# Tuning a minibinder against LYRM7

The target is Complex III assembly factor LYRM7 from Bos taurus.

Target sequence: MGQAAKVLQLFKTLHRTRQQVFKNDARALEAARKKINEEFKCNKTETSPKKIEELIKIGSDVELILRTSVIQGIHTDHNTLKLVPRKDLLIENVPYCDAPTQKQ

Starting binder: GSNYVLISIKKFKKIFKELFEEFVEKNIKEDEELIEKAYKAYEEYIERVNDPNEKNFDGDFKLIMAFSGNPKEMKEFIKKFIKRFKEAEKANQ

A model of the two together, with the target as the first chain:
Amino acid sequence: MGQAAKVLQLFKTLHRTRQQVFKNDARALEAARKKINEEFKCNKTETSPKKIEELIKIGSDVELILRTSVIQGIHTDHNTLKLVPRKDLLIENVPYCDAPTQKQ
Amino acid sequence: GSNYVLISIKKFKKIFKELFEEFVEKNIKEDEELIEKAYKAYEEYIERVNDPNEKNFDGDFKLIMAFSGNPKEMKEFIKKFIKRFKEAEKANQ
């Protein structure tokens, strides 16, 4: 029905977003994989429509935070961090990128 | 370029702690269970910040889970976080 389809779609979306967001952080990628699978397995027997809808909302909030708010941290060779925010969190509107293929 | 911020680990930890504590006080105060989860996640995140063998870390999933009930406030925290680090980067030039 509509709710069961929403749960399946959320599960797929969470894993897709996890893979995109944490692609450079193997520790976070695996921790998120385990946690998503555990949460869906633990709640598999829930039959209350109200409780299931609350769980869908929580999962959707987590997906939104992952997609919009995670900042990549990179240790340099010194006591310095390079912080790379998601595109929609950038403060400056400058299109320069560190990728070697970007030319005019 | 301008799509990232460079900052010392020492200054990062100072700024992050100030912003994290402000966020907790303003947005999750009086929820003792959530506060404990948030501080545990914060400590784990800082351990990754202190460990140079963590070449890449895209945030700590436990910290994200601690704030999962507050997505709008978390987004505002991150915006403030980026602003403070940009200001600190300019001051170091």
């Amino acid at each position: 029905m509509g709710q069961a389809a929403k749960v399946l779609q959320l599960f797929k979306t969470l894993h897709r977003t996890r893979q995109q967001v944490f692609k450079n952080d193997a520790r976070a990628l695996e921790a998120a994989r385990k946690k998503i699978n555990e949460e869906f397995k633990c709640n598999k027997t829930e039959t209350s429509p109200k409780k299931i809808e609350e769980l869908i909302k929580i999962g959707s909030d987590v997906e939104l935070i992952l997609r919009t708010s995670v900042i990549q941290g990179i240790h340099t060779d010194h006591n310095t961090l390079k912080l790379v925010p998601r595109k929609d969190l950038l403060i400056e509107n400058v299109p320069y990128c560190d990728a070697p293929t970007q030319k005019q | 370029g301008s799509n990232y911020v460079l900052i010392s680990i020492k200054k990062f930890k100072k700024i992050f702690k100030e912003l994290f504590e402000e966020f907790v006080e303003k947005n999750i105060k009086e929820d003792e269970e959530l506060i404990e989860k948030a501080y545990k996640a914060y400590e784990e995140y800082i351990e990754r910040v202190n460990d140079p063998n963590e070449k890449n870390f895209d945030g700590d999933f436990k910290l994200i889970m601690a704030f999962s009930g507050n997505p709008k406030e978390m987004k505002e925290f991150i915006k403030k976080f980026i602003k403070r680090f940009k200001e600190a980067e300019k001051a170091n030039q």

Every structure and every shift in binding described here is a computed prediction, with nothing measured.

## 1. S68D

In silico, S68D ties with the starting design, which remains the incumbent. The serine, in binder helix 3, has no lasting target contact. Aspartate puts a negative charge near the target's E39, a possible repulsion that new contacts elsewhere may offset.

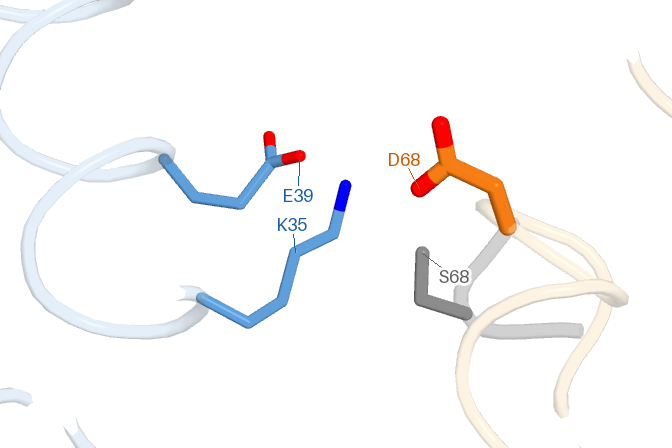
S68D near target K35 and E39, with the old side chain gray, the new one orange and target residues blue. Each close-up shows one of several predicted models, with close polar atoms joined by dashes; some don't hold up in repeat predictions, and the text doesn't count them.

## 2. N56D/G59A

N56D/G59A also draws level and is dropped. In binder strand 2, aspartate keeps the hydrogen bond to target Q72 and adds one to N24, while the loop alanine reaches target F22 and V70. Binder D58 meanwhile loses F22, so the gains may simply replace other contacts.

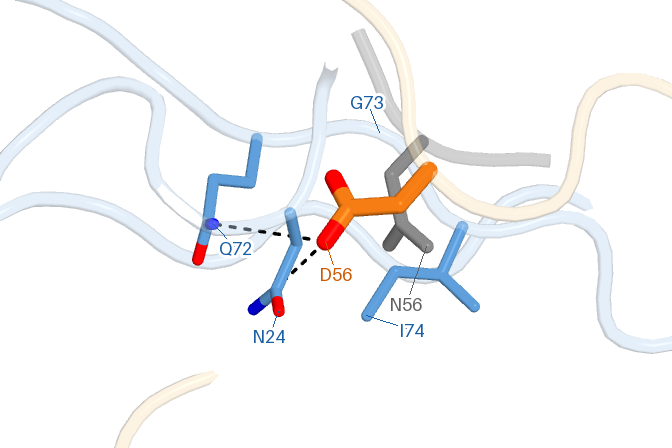
N56D beside target N24, Q72, G73 and I74.

## 3. F67I

F67I underperforms the incumbent in silico. The helix 3 phenylalanine has no stable partner in the starting model, whereas isoleucine meets target E39, I58 and V62. That does not explain the setback, though binder R48 and E54 lose contacts elsewhere.

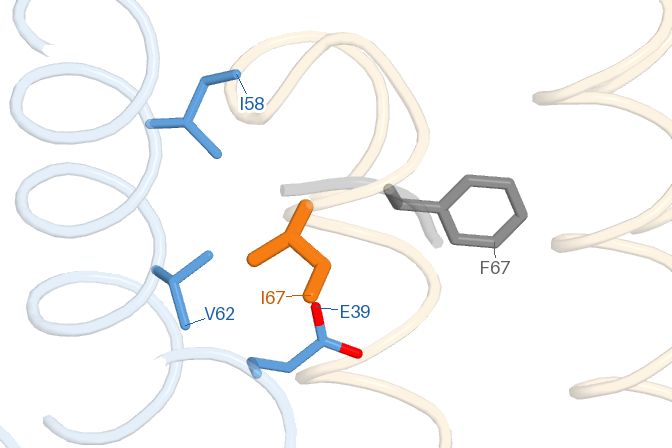
F67I with target E39, I58 and V62.

## 4. K62I

K62I slightly outperforms the starting design in silico and becomes the incumbent. A helix 3 lysine without a regular partner gives way to an isoleucine resting against target V70, and binder G59 gains a backbone hydrogen bond with target I71. A nonpolar side chain plausibly suits this hydrophobic stretch better than a charged one.

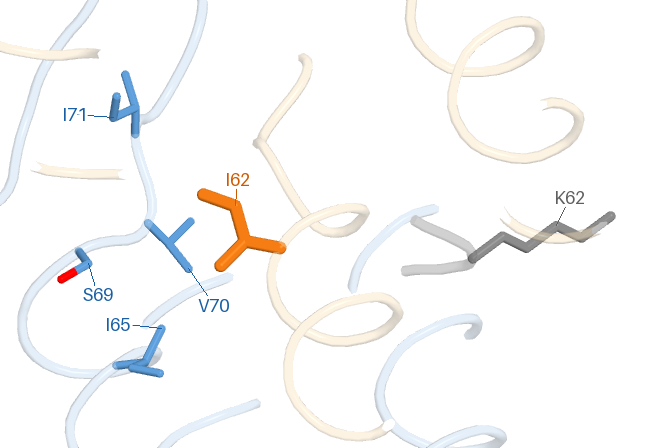
K62I among target I65, S69, V70 and I71.

## 5. V5I/F57K/D58Y/D60Y

V5I/F57K/D58Y/D60Y makes little computed difference and is not kept. Binder Y58 spreads across target V21, F22, V70 and I71, but binder K57 lacks the phenylalanine's contacts with target I74 and L81. Binder position 60 trades target F22 and A28 for A31, and position 5 keeps its backbone pairing. Gains and losses may cancel.

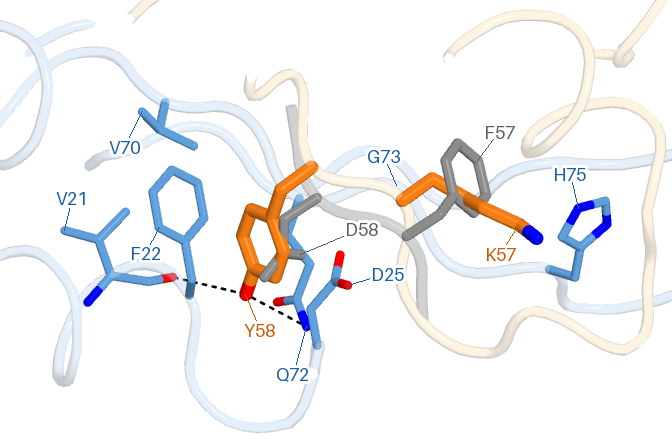
D58Y and F57K with target V21, F22, D25, V70, Q72, G73 and H75.

## 6. V5E/S8N/F12W/D58N

The variant V5E/S8N/F12W/D58N underperforms in silico. Binder F12 lies against target L81 and L83, but tryptophan meets P95 instead. Binder N58 leaves target F22 and D25 for V70 and I71, and binder F57 loses its backbone pairing with target G73. Disturbed strand contacts may be the cost, though no single change can be blamed.

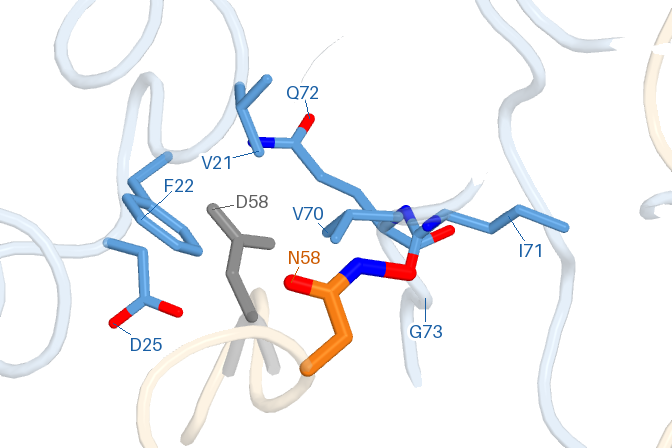
D58N near target F22, D25, V70, I71 and G73.

## 7. Y45E

With Y45E, predicted binding is about the same, and the incumbent stays. Neither tyrosine nor glutamate engages the target consistently from this helix 2 site, which may be why such a large chemical change is tolerated.

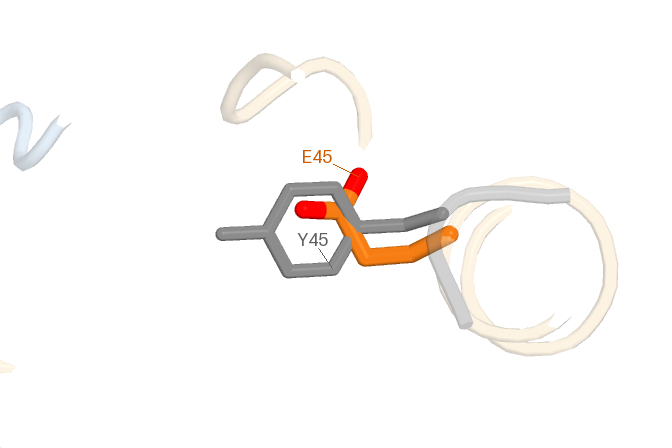
Y45E, with no target residue near enough to draw.

## 8. K75N

K75N underperforms in silico. The helix 4 lysine only grazes target E92, while asparagine hydrogen-bonds to target S69. Elsewhere, binder F57 loses its pairing with target G73 and its contacts with I74 and H75, which may outweigh the new bond.

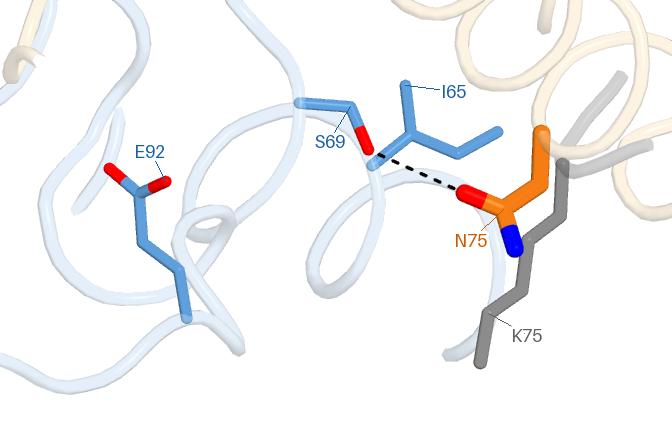
K75N beside target I65, S69 and E92.

## 9. I7L/G59M

Together, I7L/G59M outperform the incumbent in silico, and both carry forward. Methionine keeps the glycine's backbone bond with target I71 and adds nonpolar contact with the same residue. In binder strand 1, leucine preserves the pairing with target L81 but loses touch with L83. Covering I71 is a plausible source of the gain, although neither change is tested alone.

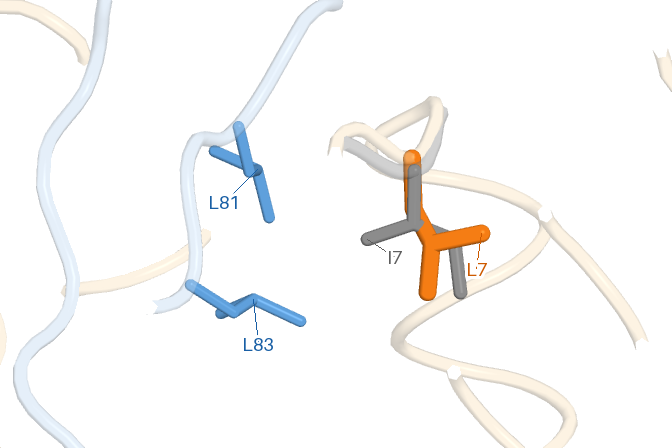
I7L next to target L81 and L83.

## 10. D58S/P71A

D58S/P71A matches the incumbent in silico and is set aside. Serine removes a negative charge near target D25 and keeps the backbone bond to it, but gives up target Q72 and G73. In binder helix 4, alanine only skims target D61, where proline sits against it.

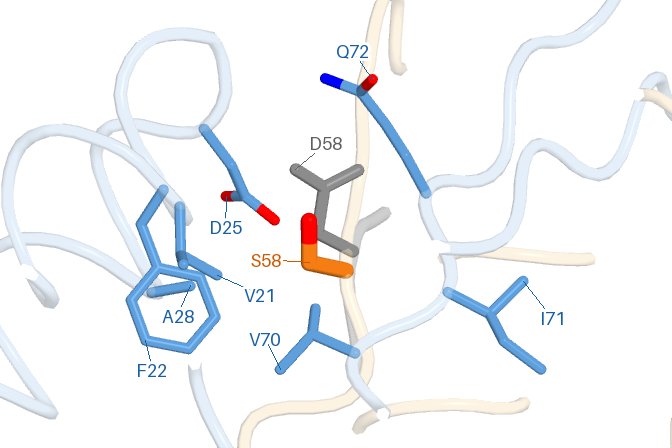
D58S with target F22, D25, A28 and Q72.

## 11. P71A

On its own, P71A outperforms the incumbent in silico and replaces it. Here alanine contacts target D61 just as proline does, while binder I62 and F67 gain target I65 and I36, respectively. Removing the rigid proline may let the helices settle differently. The comparison with variant 10 suggests that D58S cancels this benefit in that background.

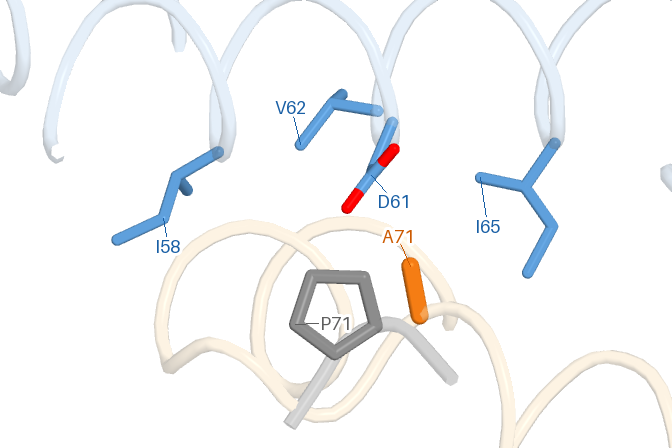
P71A facing target I58, D61, V62 and I65.

## 12. I9K/D58G/D60F/A71P

In silico, I9K/D58G/D60F/A71P underperforms. Binder K9 adds hydrogen bonds to target H75 and H78, and binder F60 reaches target A31. However, glycine sheds the contacts with target F22 and Q72, and several backbone bonds to target H75 disappear. The variant also undoes the helpful P71A, so the cause cannot be pinned on one change.

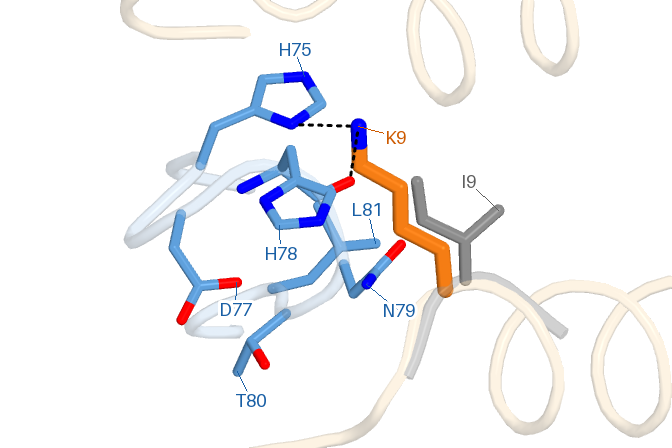
I9K among target H75, H78, N79 and L81.

## 13. D60T

D60T probably underperforms the incumbent in silico. Both side chains touch target F22 and A28 from helix 3, so local contacts offer no explanation. Next door, binder M59 loses its backbone bond with target I71, which could matter.

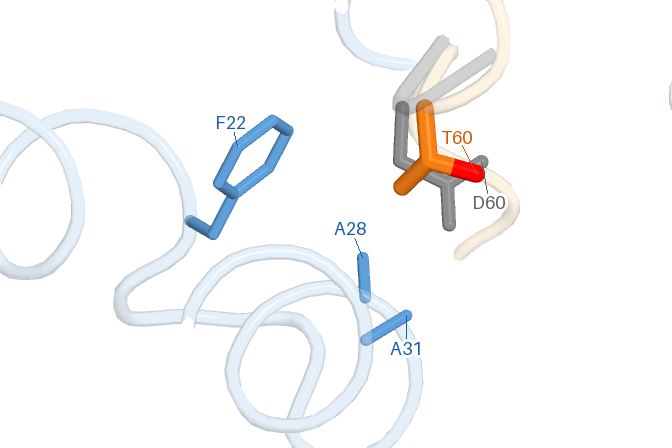
D60T near target F22, A28 and A31.

## 14. E54T

E54T comes out even in silico and is not adopted. Threonine gives up the loop glutamate's salt bridge with target R27 but keeps the backbone bond to target H75. The charge pair appears dispensable here.

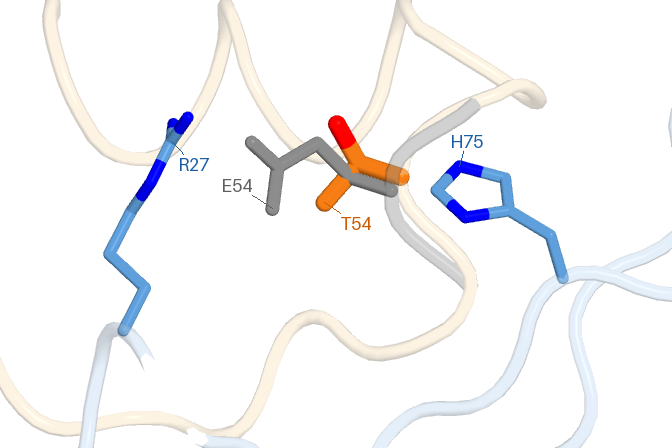
E54T with target R27 and H75.

## 15. M59K

M59K underperforms by a wide margin in silico. The methionine's backbone bond and nonpolar contact with target I71 both vanish, and lysine lies instead by target F22, R27, A28 and A31. Binder R48 also loses its salt bridge with target D25. Abandoning I71 while bringing a positive charge close to R27 is a likely explanation.

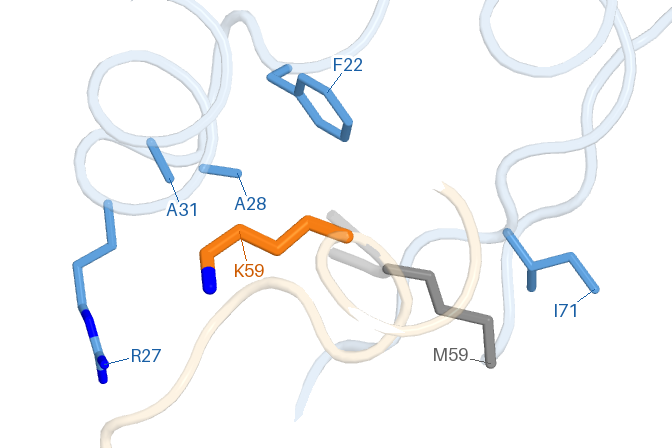
M59K amid target F22, R27, A28, A31 and I71.

## 16. L7V

L7V performs on a par with the incumbent in silico, so leucine stays. Valine retains the backbone pairing with target L81 and adds contact with L83. Isoleucine, leucine and valine all support that pairing, suggesting that the exact aliphatic shape matters little.

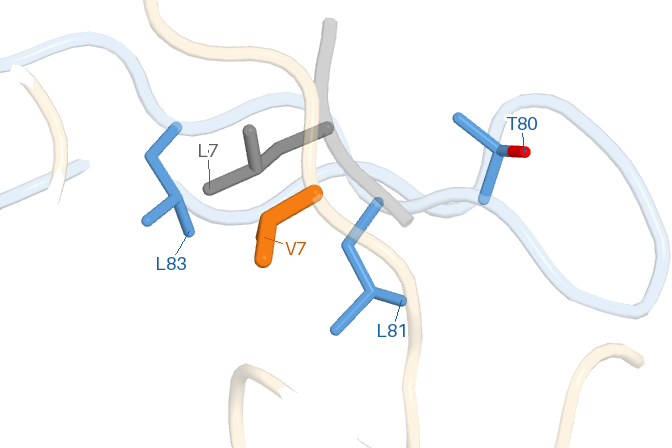
L7V beside target T80, L81 and L83.

## 17. D58S/M65P/F81L/I82D

The combination D58S/M65P/F81L/I82D outperforms the incumbent in silico and takes its place. Serine again removes the like charge near target D25 while keeping F22. In helix 4, binder position 82 exchanges target I71 and P85 for L89. Binder P65 and L81 make no persistent target contact. These contacts do not clearly explain the gain, and since D58S brings no benefit in variant 10, credit belongs to the set.

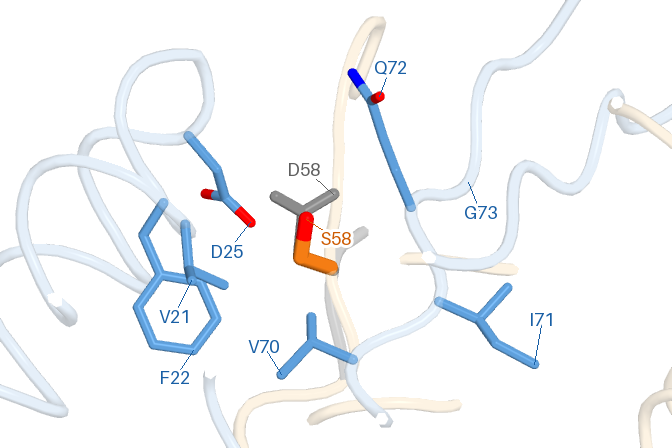
D58S near target F22, D25, Q72 and G73.

## 18. L6I

L6I leaves predicted binding essentially unchanged, and the incumbent holds. In strand 1, isoleucine keeps the contact with target K82 but loses T80. Binder I9 picks up that threonine, perhaps compensating.

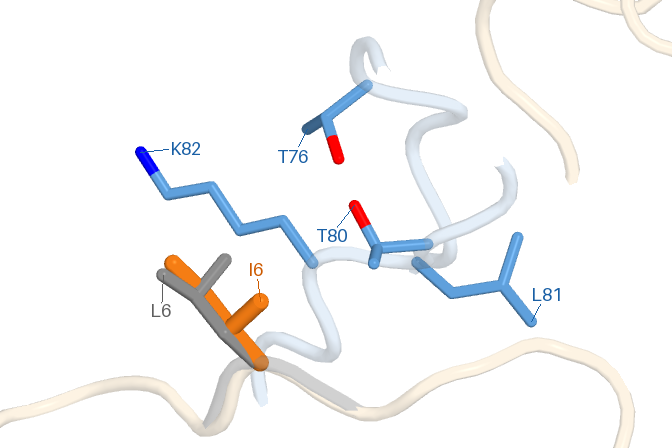
L6I with target T76, T80, L81 and K82.

## What LYRM7 wants from a binder

The best design carries I7L/D58S/G59M/K62I/M65P/P71A/F81L/I82D. It far outperforms the start in silico, and its interface is modelled with confidence.

Final binder: GSNYVLLSIKKFKKIFKELFEEFVEKNIKEDEELIEKAYKAYEEYIERVNDPNEKNFSMDFILIPAFSGNAKEMKEFIKKLDKRFKEAEKANQ

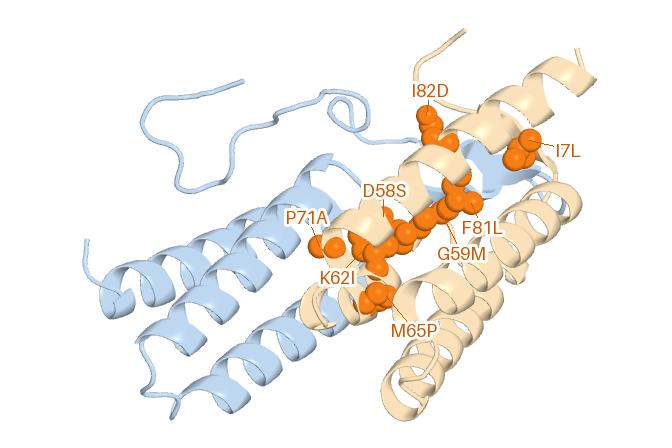
The final complex, with the target pale blue, the binder pale orange and side chains that differ from the start as orange spheres.

The predictions favor a binder that pairs its backbone with the target's strands and adjoining loops. Binder V5, L7 and I9 bond to target L83, L81 and N79, while binder F57 and M59 bond to target G73 and I71. Nonpolar side chains accompany this pairing: an aliphatic residue at binder position 7, phenylalanines at 12 and 57, and methionine at 59.

Along the helices, the predictions prefer isoleucine to lysine at binder position 62, if only slightly, and alanine to proline at 71. They also favor keeping binder F67, which ends up against target K35, I36, E39 and V62, along with binder K75 and probably D60. Binder positions 6, 45 and 54 tolerate the changes tried, while serine at 58 appears to depend on its company.

Above all, the predictions argue against lysine at binder position 59, near target R27. They also discourage changes that loosen the backbone pairing at target I71 and G73, even when new contacts form elsewhere.